Engineer: The target is a eukaryotic E2 ubiquitin-conjugating enzyme: MSTPARKRLMRDFKRLQQDPPAGISGAPHENNIMLWNAVIFGPDDTPWDGGTFKLTLQFTEDYPNKPPSVRFVSRMFHPNIYADGSICLDILQNQWSPIYDVAAILTSIQSLLCDPNPNSPANSEAARLFSENKREYNRKVREIVEQSWTAD

The starting design is a 93-residue minibinder: DEEKEEIKELFKETFKEIAKEDPEVAKILVELLKEGKDYWKEIRKKFKEILKSKNEKIRNKTLYRKIEQIIVFGGAFSDEGYKEIIKRLEKLL

In silico complex, binder last:
Amino acid sequence: MSTPARKRLMRDFKRLQQDPPAGISGAPHENNIMLWNAVIFGPDDTPWDGGTFKLTLQFTEDYPNKPPSVRFVSRMFHPNIYADGSICLDILQNQWSPIYDVAAILTSIQSLLCDPNPNSPANSEAARLFSENKREYNRKVREIVEQSWTAD
Amino acid sequence: DEEKEEIKELFKETFKEIAKEDPEVAKILVELLKEGKDYWKEIRKKFKEILKSKNEKIRNKTLYRKIEQIIVFGGAFSDEGYKEIIKRLEKLL
């Protein structure tokens, strides 16, 4: 039986298939529309360039009134991404709006990669390097990019 | 099951748009997808190389993004689902 959340997720998938944002891919699991795999490609002309970062999104029947739980599967090194892959991003927390769809969620996360929020550190070493030693920060990001090519 | 079929139908609709826009590109895409759902990174790389070597008019970034969706998210299917969807895509050629 289709629920409002499931109908909304099908519409989100249709929109994502028909008009995908640059560097964003996402689809539900064949047998579970409430669980999605996604990929965010690192933007050109940034240290993230060439990166292939996998995420999962776990929705509930309260979607779109509540956000999904979003987690990187790929190993990340970023001021606002925790070691377990969870993401410190306001639209996934207290600034969620039902108007955001899957494309908007993924686009916002892609933007966060290149524009960290210094006021909400989830990784203190990444936050410190970002602010105090950008050259070393970028070097570690490039290591993460290379790891994304072979990691699950 | 109805959601499972609808997901497959939306995947097919995206491919139909690719095939309508550029039938040669669609044929290349299907052949590459036969390598397997776990090979999407290699498939994506080969596809990009083929587009460069052909120097084709298909520089439309919207179409390229749709092609990337097809390549990357074949992995959302089970092994059986992937084989089935490839057969359906071949019928659309």
């Amino acid at each position: 039986m289709s629920t409002p959340a499931r109908k909304r997720l099908m519409r989100d998938f249709k929109r994502l298939q028909q008009d995908p944002p640059a560097g964003i891919s996402g689809a539900p699991h064949e047998n579970n529309i409430m669980l999605w795999n996604a990929v965010i490609f690192g933007p050109d002309d940034t240290p993230w360039d060439g990166g292939t970062f996998k995420l999962t999104l776990q929705f509930t029947e309260d979607y779109p009134n509540k956000p999904p739980s979003v987690r990187f599967v790929s190993r990340m090194f970023h001021p606002n991404i925790y070691a377990d892959g969870s993401i410190c991003l306001d639209i996934l927390q207290n600034q969620w709006s039902p108007i955001y769809d899957v494309a908007a969620i993924l686009t916002s996360i892609q933007s966060l990669l290149c524009d960290p929020n210094p006021n909400s550190p989830a990784n203190s070493e990444a936050a410190r390097l970002f602010s105090e030693n950008k050259r070393e920060y970028n070097r570690k990001v490039r290591e993460i990019v290379e790891q994304s090519w072979t990691a699950d | 099951d109805e959601e499972k079929e609808e997901i497959k139908e939306l995947f097919k609709e995206t491919f139909k748009e690719i095939a309508k826009e550029d039938p040669e590109v669609a044929k290349i895409l299907v052949e590459l997808l036969k390598e397997g759902k776990d090979y999407w990174k290699e498939i994506r790389k080969k596809f990009k190389e083929i587009l460069k070597s052909k120097n084709e008019k298909i520089r439309n970034k919207t179409l390229y993004r749709k092609i990337e969706q097809i390549i990357v998210f074949g992995g959302a299917f089970s092994d059986e689902g992937y084989k089935e969807i490839i057969k359906r895509l071949e019928k659309l050629l």

How does it sit?

Analyst: All structures and binding effects here are computed, not measured. The binder's first helix lies against target M10 and F13, its third against target V39, F41 and T52, and its fourth along target P20 to A27. The following loop meets target E30.

Engineer: Take Q69→V + V72→S + F77→Y. Binder Q69 hydrogen-bonds to target S25 and the L16 and I24 backbone; V72 touches target S25 and V39, and F77 target E30.

Analyst: Predicted affinity falls sharply, and no reliable pose emerges. Losing the glutamine's hydrogen bonds may matter, but the three substitutions cannot be separated.

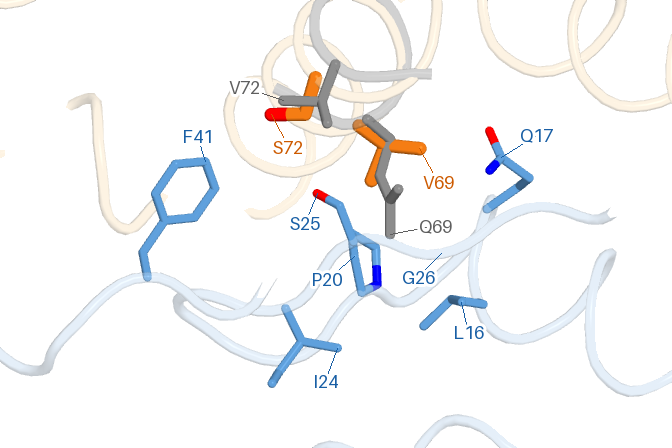
Q69→V and V72→S overlaid on the earlier pose near target L16 and S25, with old side chains gray, new ones orange and target residues blue. Throughout, dashed lines are the polar contacts of just the one model drawn; some don't hold up in repeat predictions, and the text doesn't count them.

Engineer: And W40→F + A76→K + G81→K? Binder W40 rests on target V39 and T52, while A76 shares a backbone hydrogen bond with target E30, which binder G81 grazes.

Analyst: This is expected to hurt badly, leaving the placement uncertain. Lysine may crowd the close backbone approach at 76.

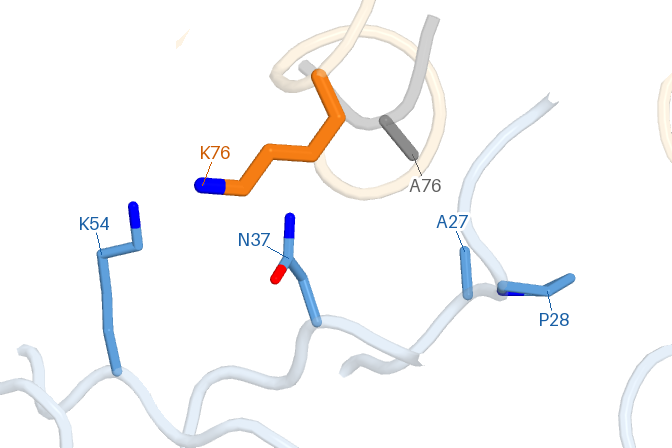
A76→K overlaid on the earlier pose near target A27, P28 and N37.

Engineer: What about E6→I, where the first helix touches target M10?

Analyst: Predicted affinity holds level, so the running best stands. Isoleucine also touches that methionine, suggesting the contact needs no charge.

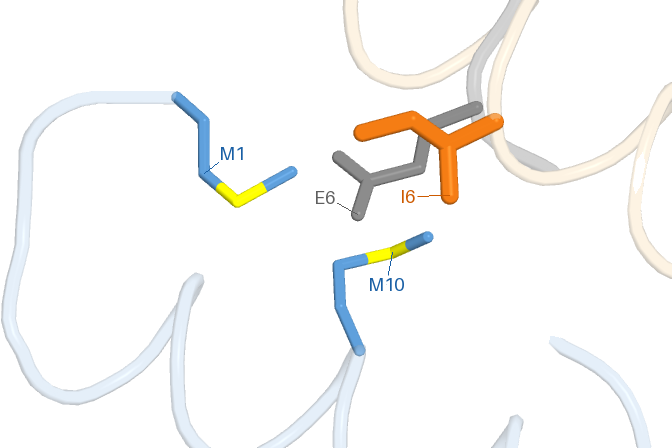
E6→I beside target M10.

Engineer: And F77→N alone, replacing the loop's ring against target E30?

Analyst: Predicted affinity plunges, with no dependable pose. A small polar amide probably cannot replace the ring's packing, which may also support the binder's loop.

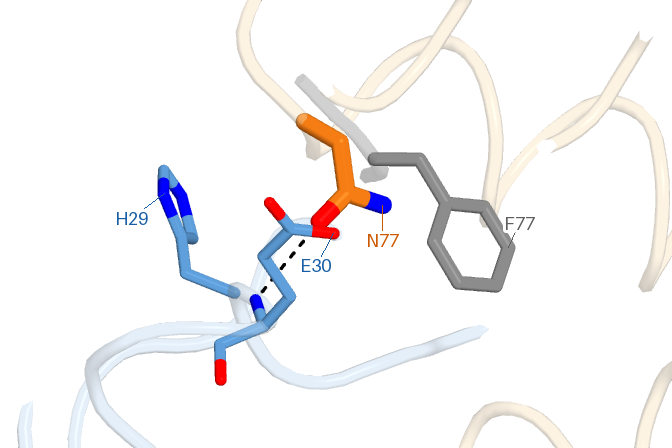
F77→N near target H29 and E30.

Engineer: Consider T14→F + R65→I + S78→R. Binder T14 hydrogen-bonds to target Q17, R65 lies on target P20 and A22, and S78 bonds to target E30 through backbone and side chain.

Analyst: The candidate is expected to hurt greatly and cannot be placed reliably. Replacing two small hydroxyl groups with bulk could be responsible.

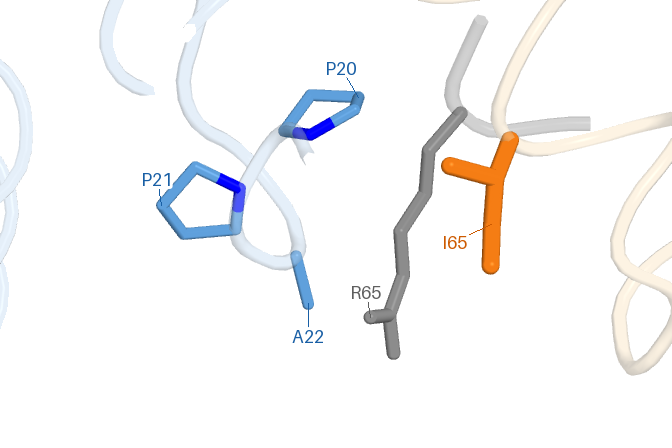
R65→I overlaid on the earlier pose near target P20 and A22.

Engineer: What of S78→G alone, removing the hydroxyl that bonds to target E30?

Analyst: Predicted affinity falls. Glycine keeps only the backbone bond, and binder K4 loses its salt bridge to target E30. The missing hydroxyl or added flexibility may loosen the loop.

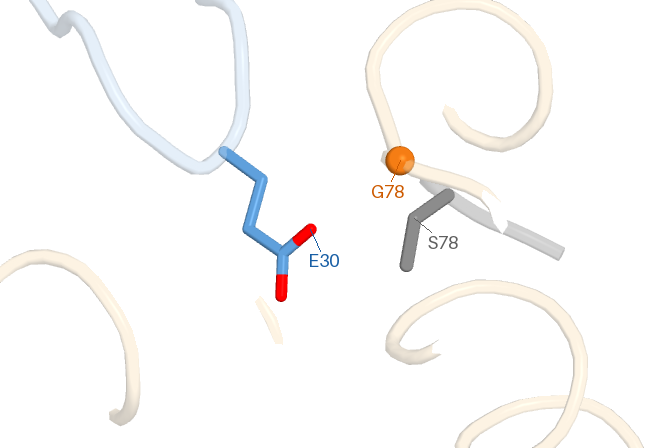
S78→G beside target E30.

Engineer: How about E6→D + E13→D + A76→R? Binder E6 touches target M10, E13 has no lasting contact, and A76 bonds to target E30's backbone.

Analyst: There is a steep fall in predicted affinity and no trustworthy pose. A long, positive residue at 76 is again a suspect, though unproven.

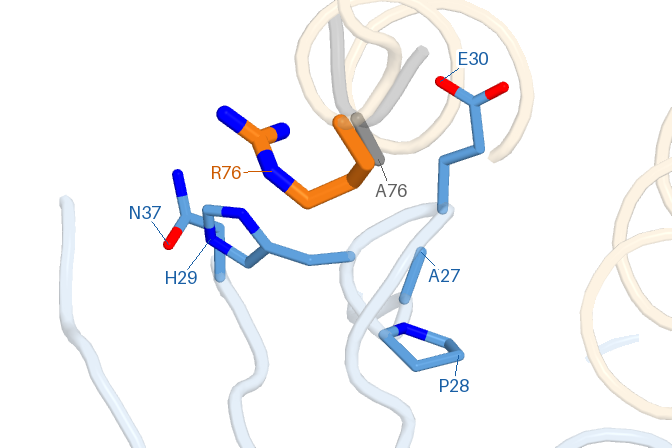
A76→R near target P28, E30 and N37.

Engineer: And K4→A + W40→E? Binder K4 pairs with target E30 and hydrogen-bonds to target N31; W40 covers target V39 and T52.

Analyst: Predicted affinity hardly moves, and neither is kept. Alanine still touches target E30, while glutamate forms a salt bridge with target K54, perhaps offsetting the lost contacts.

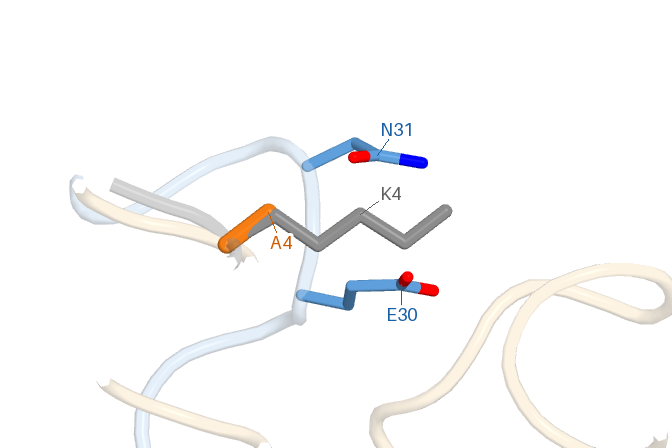
K4→A near target E30 and N31.

Engineer: Take E3→N + W40→T + K66→L. Binder E3 salt-bridges target R6 and touches target M10, W40 covers target V39 and T52, and K66 skims the target around P20.

Analyst: These are expected to hurt. The pose shifts: asparagine touches target M10 and I33, threonine grazes target W149, and leucine has no steady partner. Losing both the salt bridge and the ring's packing may explain it.

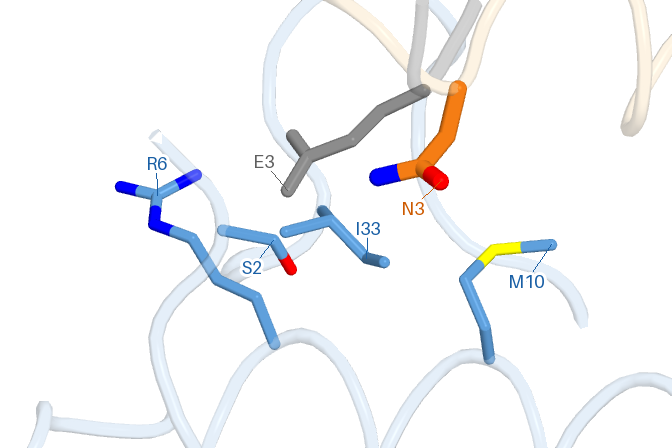
E3→N near target R6, M10 and I33.

Engineer: What about R44→V, where the third helix meets target F41?

Analyst: Predicted affinity rises, making this the running best. Valine keeps that contact, and a compact hydrophobic group may suit the ring better. Binder K41 gains a salt bridge to target D152, but that also appears with E6→I, without benefit.

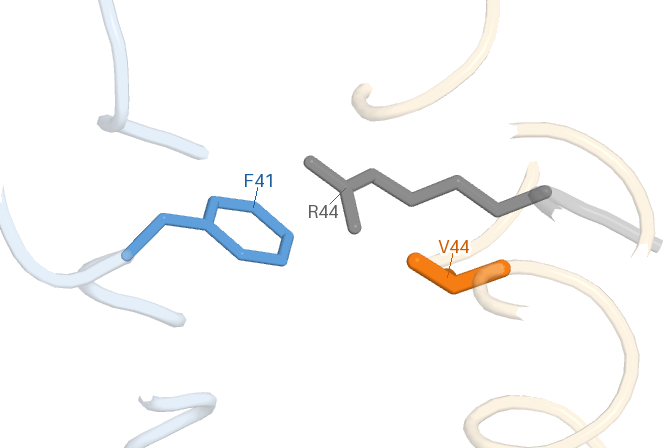
R44→V beside target F41.

Engineer: On that design, consider K41→S + E68→R + F73→T. Binder K41 engages target T52, S148 and D152, E68 touches target F41, and F73 lies on target F13, Q17 and A27.

Analyst: Together they are expected to help, and all carry forward. Serine makes little contact, arginine stays on target F41, and threonine keeps target F13 and A27 while hydrogen-bonding to target Q17. That bond may contribute, though no substitution is isolated.

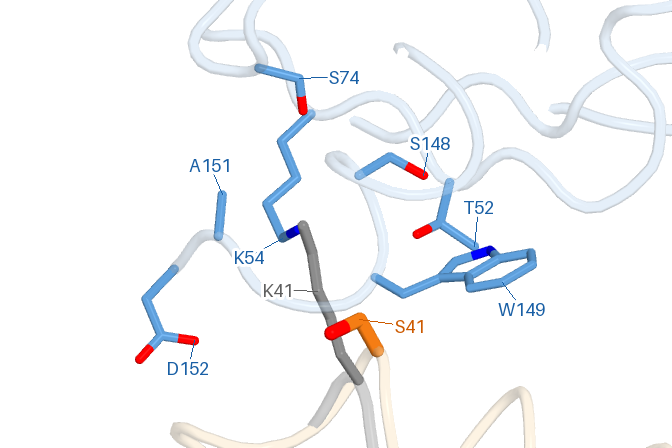
K41→S near target T52, W149 and D152.

Engineer: And W40→Q + K45→F + T73→L? Binder W40 now touches target V39 and K54, K45 meets target W149, and T73 has that bond to target Q17.

Analyst: Predicted affinity falls a long way. Glutamine bonds to target K54 but leaves target V39, phenylalanine finds no stable contact, and leucine keeps the packing without the hydrogen bond. Any of these losses could contribute.

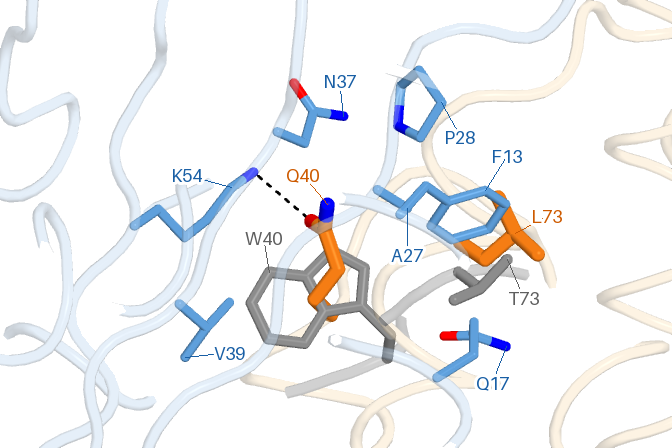
T73→L and W40→Q near target F13, Q17, V39 and K54.

Engineer: What does S78→D do, given serine's bonds to target E30?

Analyst: Predicted affinity is essentially unchanged, so serine stays. Aspartate keeps the backbone bond and adds one to target N31, possibly balancing repulsion from target E30.

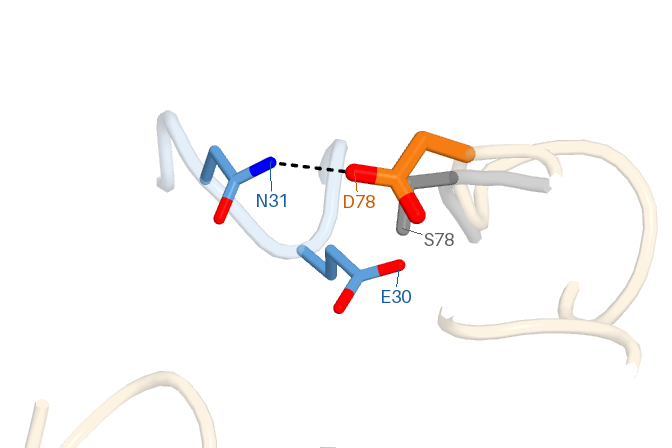
S78→D near target E30 and N31.

Engineer: How about E6→D + R65→M? The first position touches target M10, the second target P20 and A22.

Analyst: The pair is expected to hurt. Both new residues keep the same partners, so the contacts do not explain why.

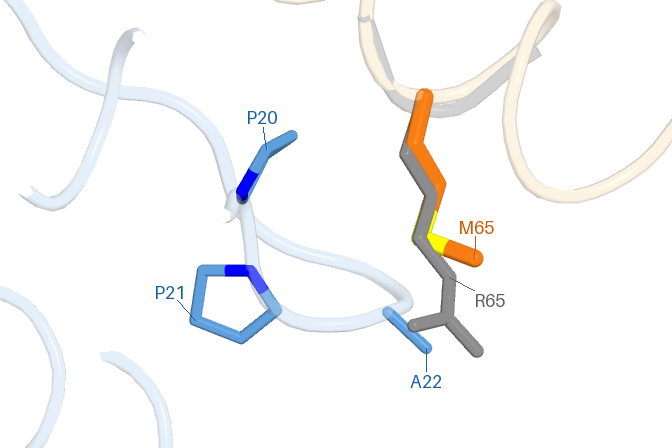
R65→M near target P20 and A22.

Engineer: Take K4→F + K66→Y + Q69→M. Binder K4 meets target E30 and N31, K66 rests on target P20, and Q69 now hydrogen-bonds to target Q17 and the G26 backbone.

Analyst: Predicted affinity drops heavily, without a credible pose. Methionine, like valine earlier, cannot reproduce glutamine's hydrogen bonds, although the two new rings might also interfere.

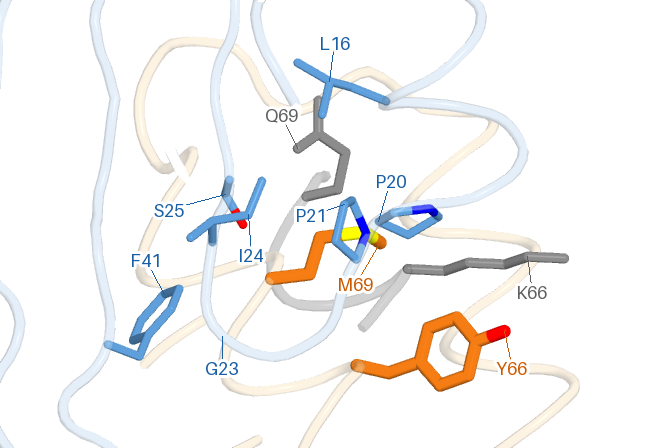
Q69→M and K66→Y overlaid on the earlier pose near target L16, P20 and S25.

Engineer: And I7→F + L10→E + R68→W? Binder I7 sits against target M10, F13 and P28, L10 against target F13 and K14, and R68 against target F41.

Analyst: They are expected to hurt severely. Phenylalanine trades target M10 for target E30, while the others keep their partners. Extra bulk and a new charge beside target F13 may suit that hydrophobic patch poorly.

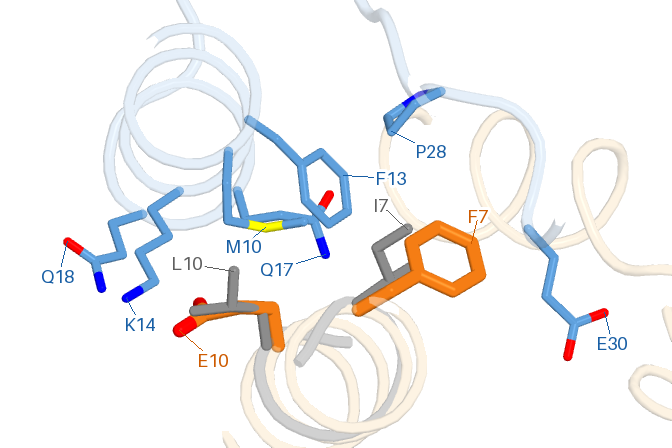
I7→F and L10→E near target M10, F13, K14 and P28.

Engineer: What about Y39→K + K45→R? Binder Y39, in a loop, has no regular partner, and K45 touches target W149.

Analyst: Predicted affinity rises, and both join the running best. Lysine brushes target D152, and arginine lies on target W149. Charge attraction or arginine's flat group against the ring could account for it.

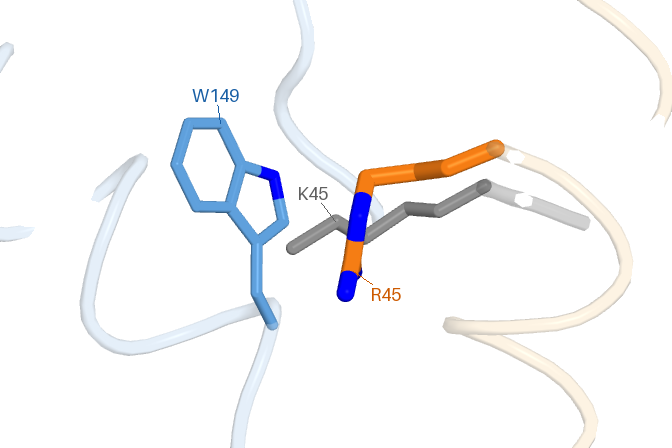
K45→R beside target W149.

Engineer: Consider K4→A + R68→Q + A76→N. Binder K4 meets target E30 and N31, R68 touches target F41, and A76 bonds to target E30's backbone.

Analyst: Predicted affinity stays about even, so none is kept. Asparagine adds hydrogen bonds to target N37 and the A27 backbone, alanine loses the bond to target N31, and glutamine stays on target F41. Gains and losses may cancel.

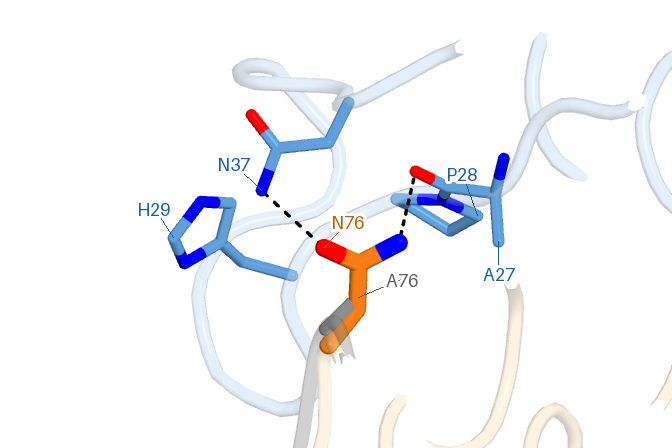
A76→N near target A27, P28 and N37.

Engineer: Which design is best overall?

Analyst: The one carrying Y39→K + K41→S + R44→V + K45→R + E68→R + F73→T, with a confidently modelled interface and predicted affinity far above the start: DEEKEEIKELFKETFKEIAKEDPEVAKILVELLKEGKDKWSEIVRKFKEILKSKNEKIRNKTLYRKIRQIIVTGGAFSDEGYKEIIKRLEKLL

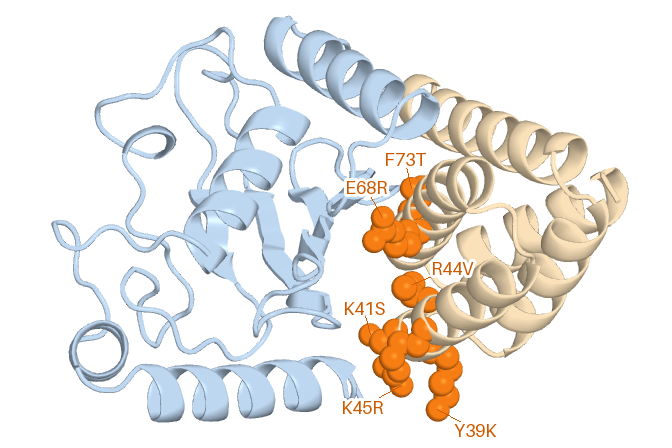
The final complex, with the target pale blue, the binder pale orange and side chains that differ from the start as orange spheres.

Engineer: What does this target want from a binder?

Analyst: The predictions favor aliphatic residues at binder 7 and 10 against target F13, and hydrogen-bonding T14, Q69 and T73 around target Q17. Beside target E30, they favor phenylalanine at binder 77 and a small hydrogen-bonding side chain at 78. Valine suits binder 44 near target F41, and arginine appears to suit 45 against target W149. Of these, only 44, 77 and 78 rest on single substitutions.

They argue against asparagine at binder 77 and glycine at 78 and, less certainly, against long positive residues at 76, hydrophobic replacements at 69, extra bulk at 7 and charge at 10.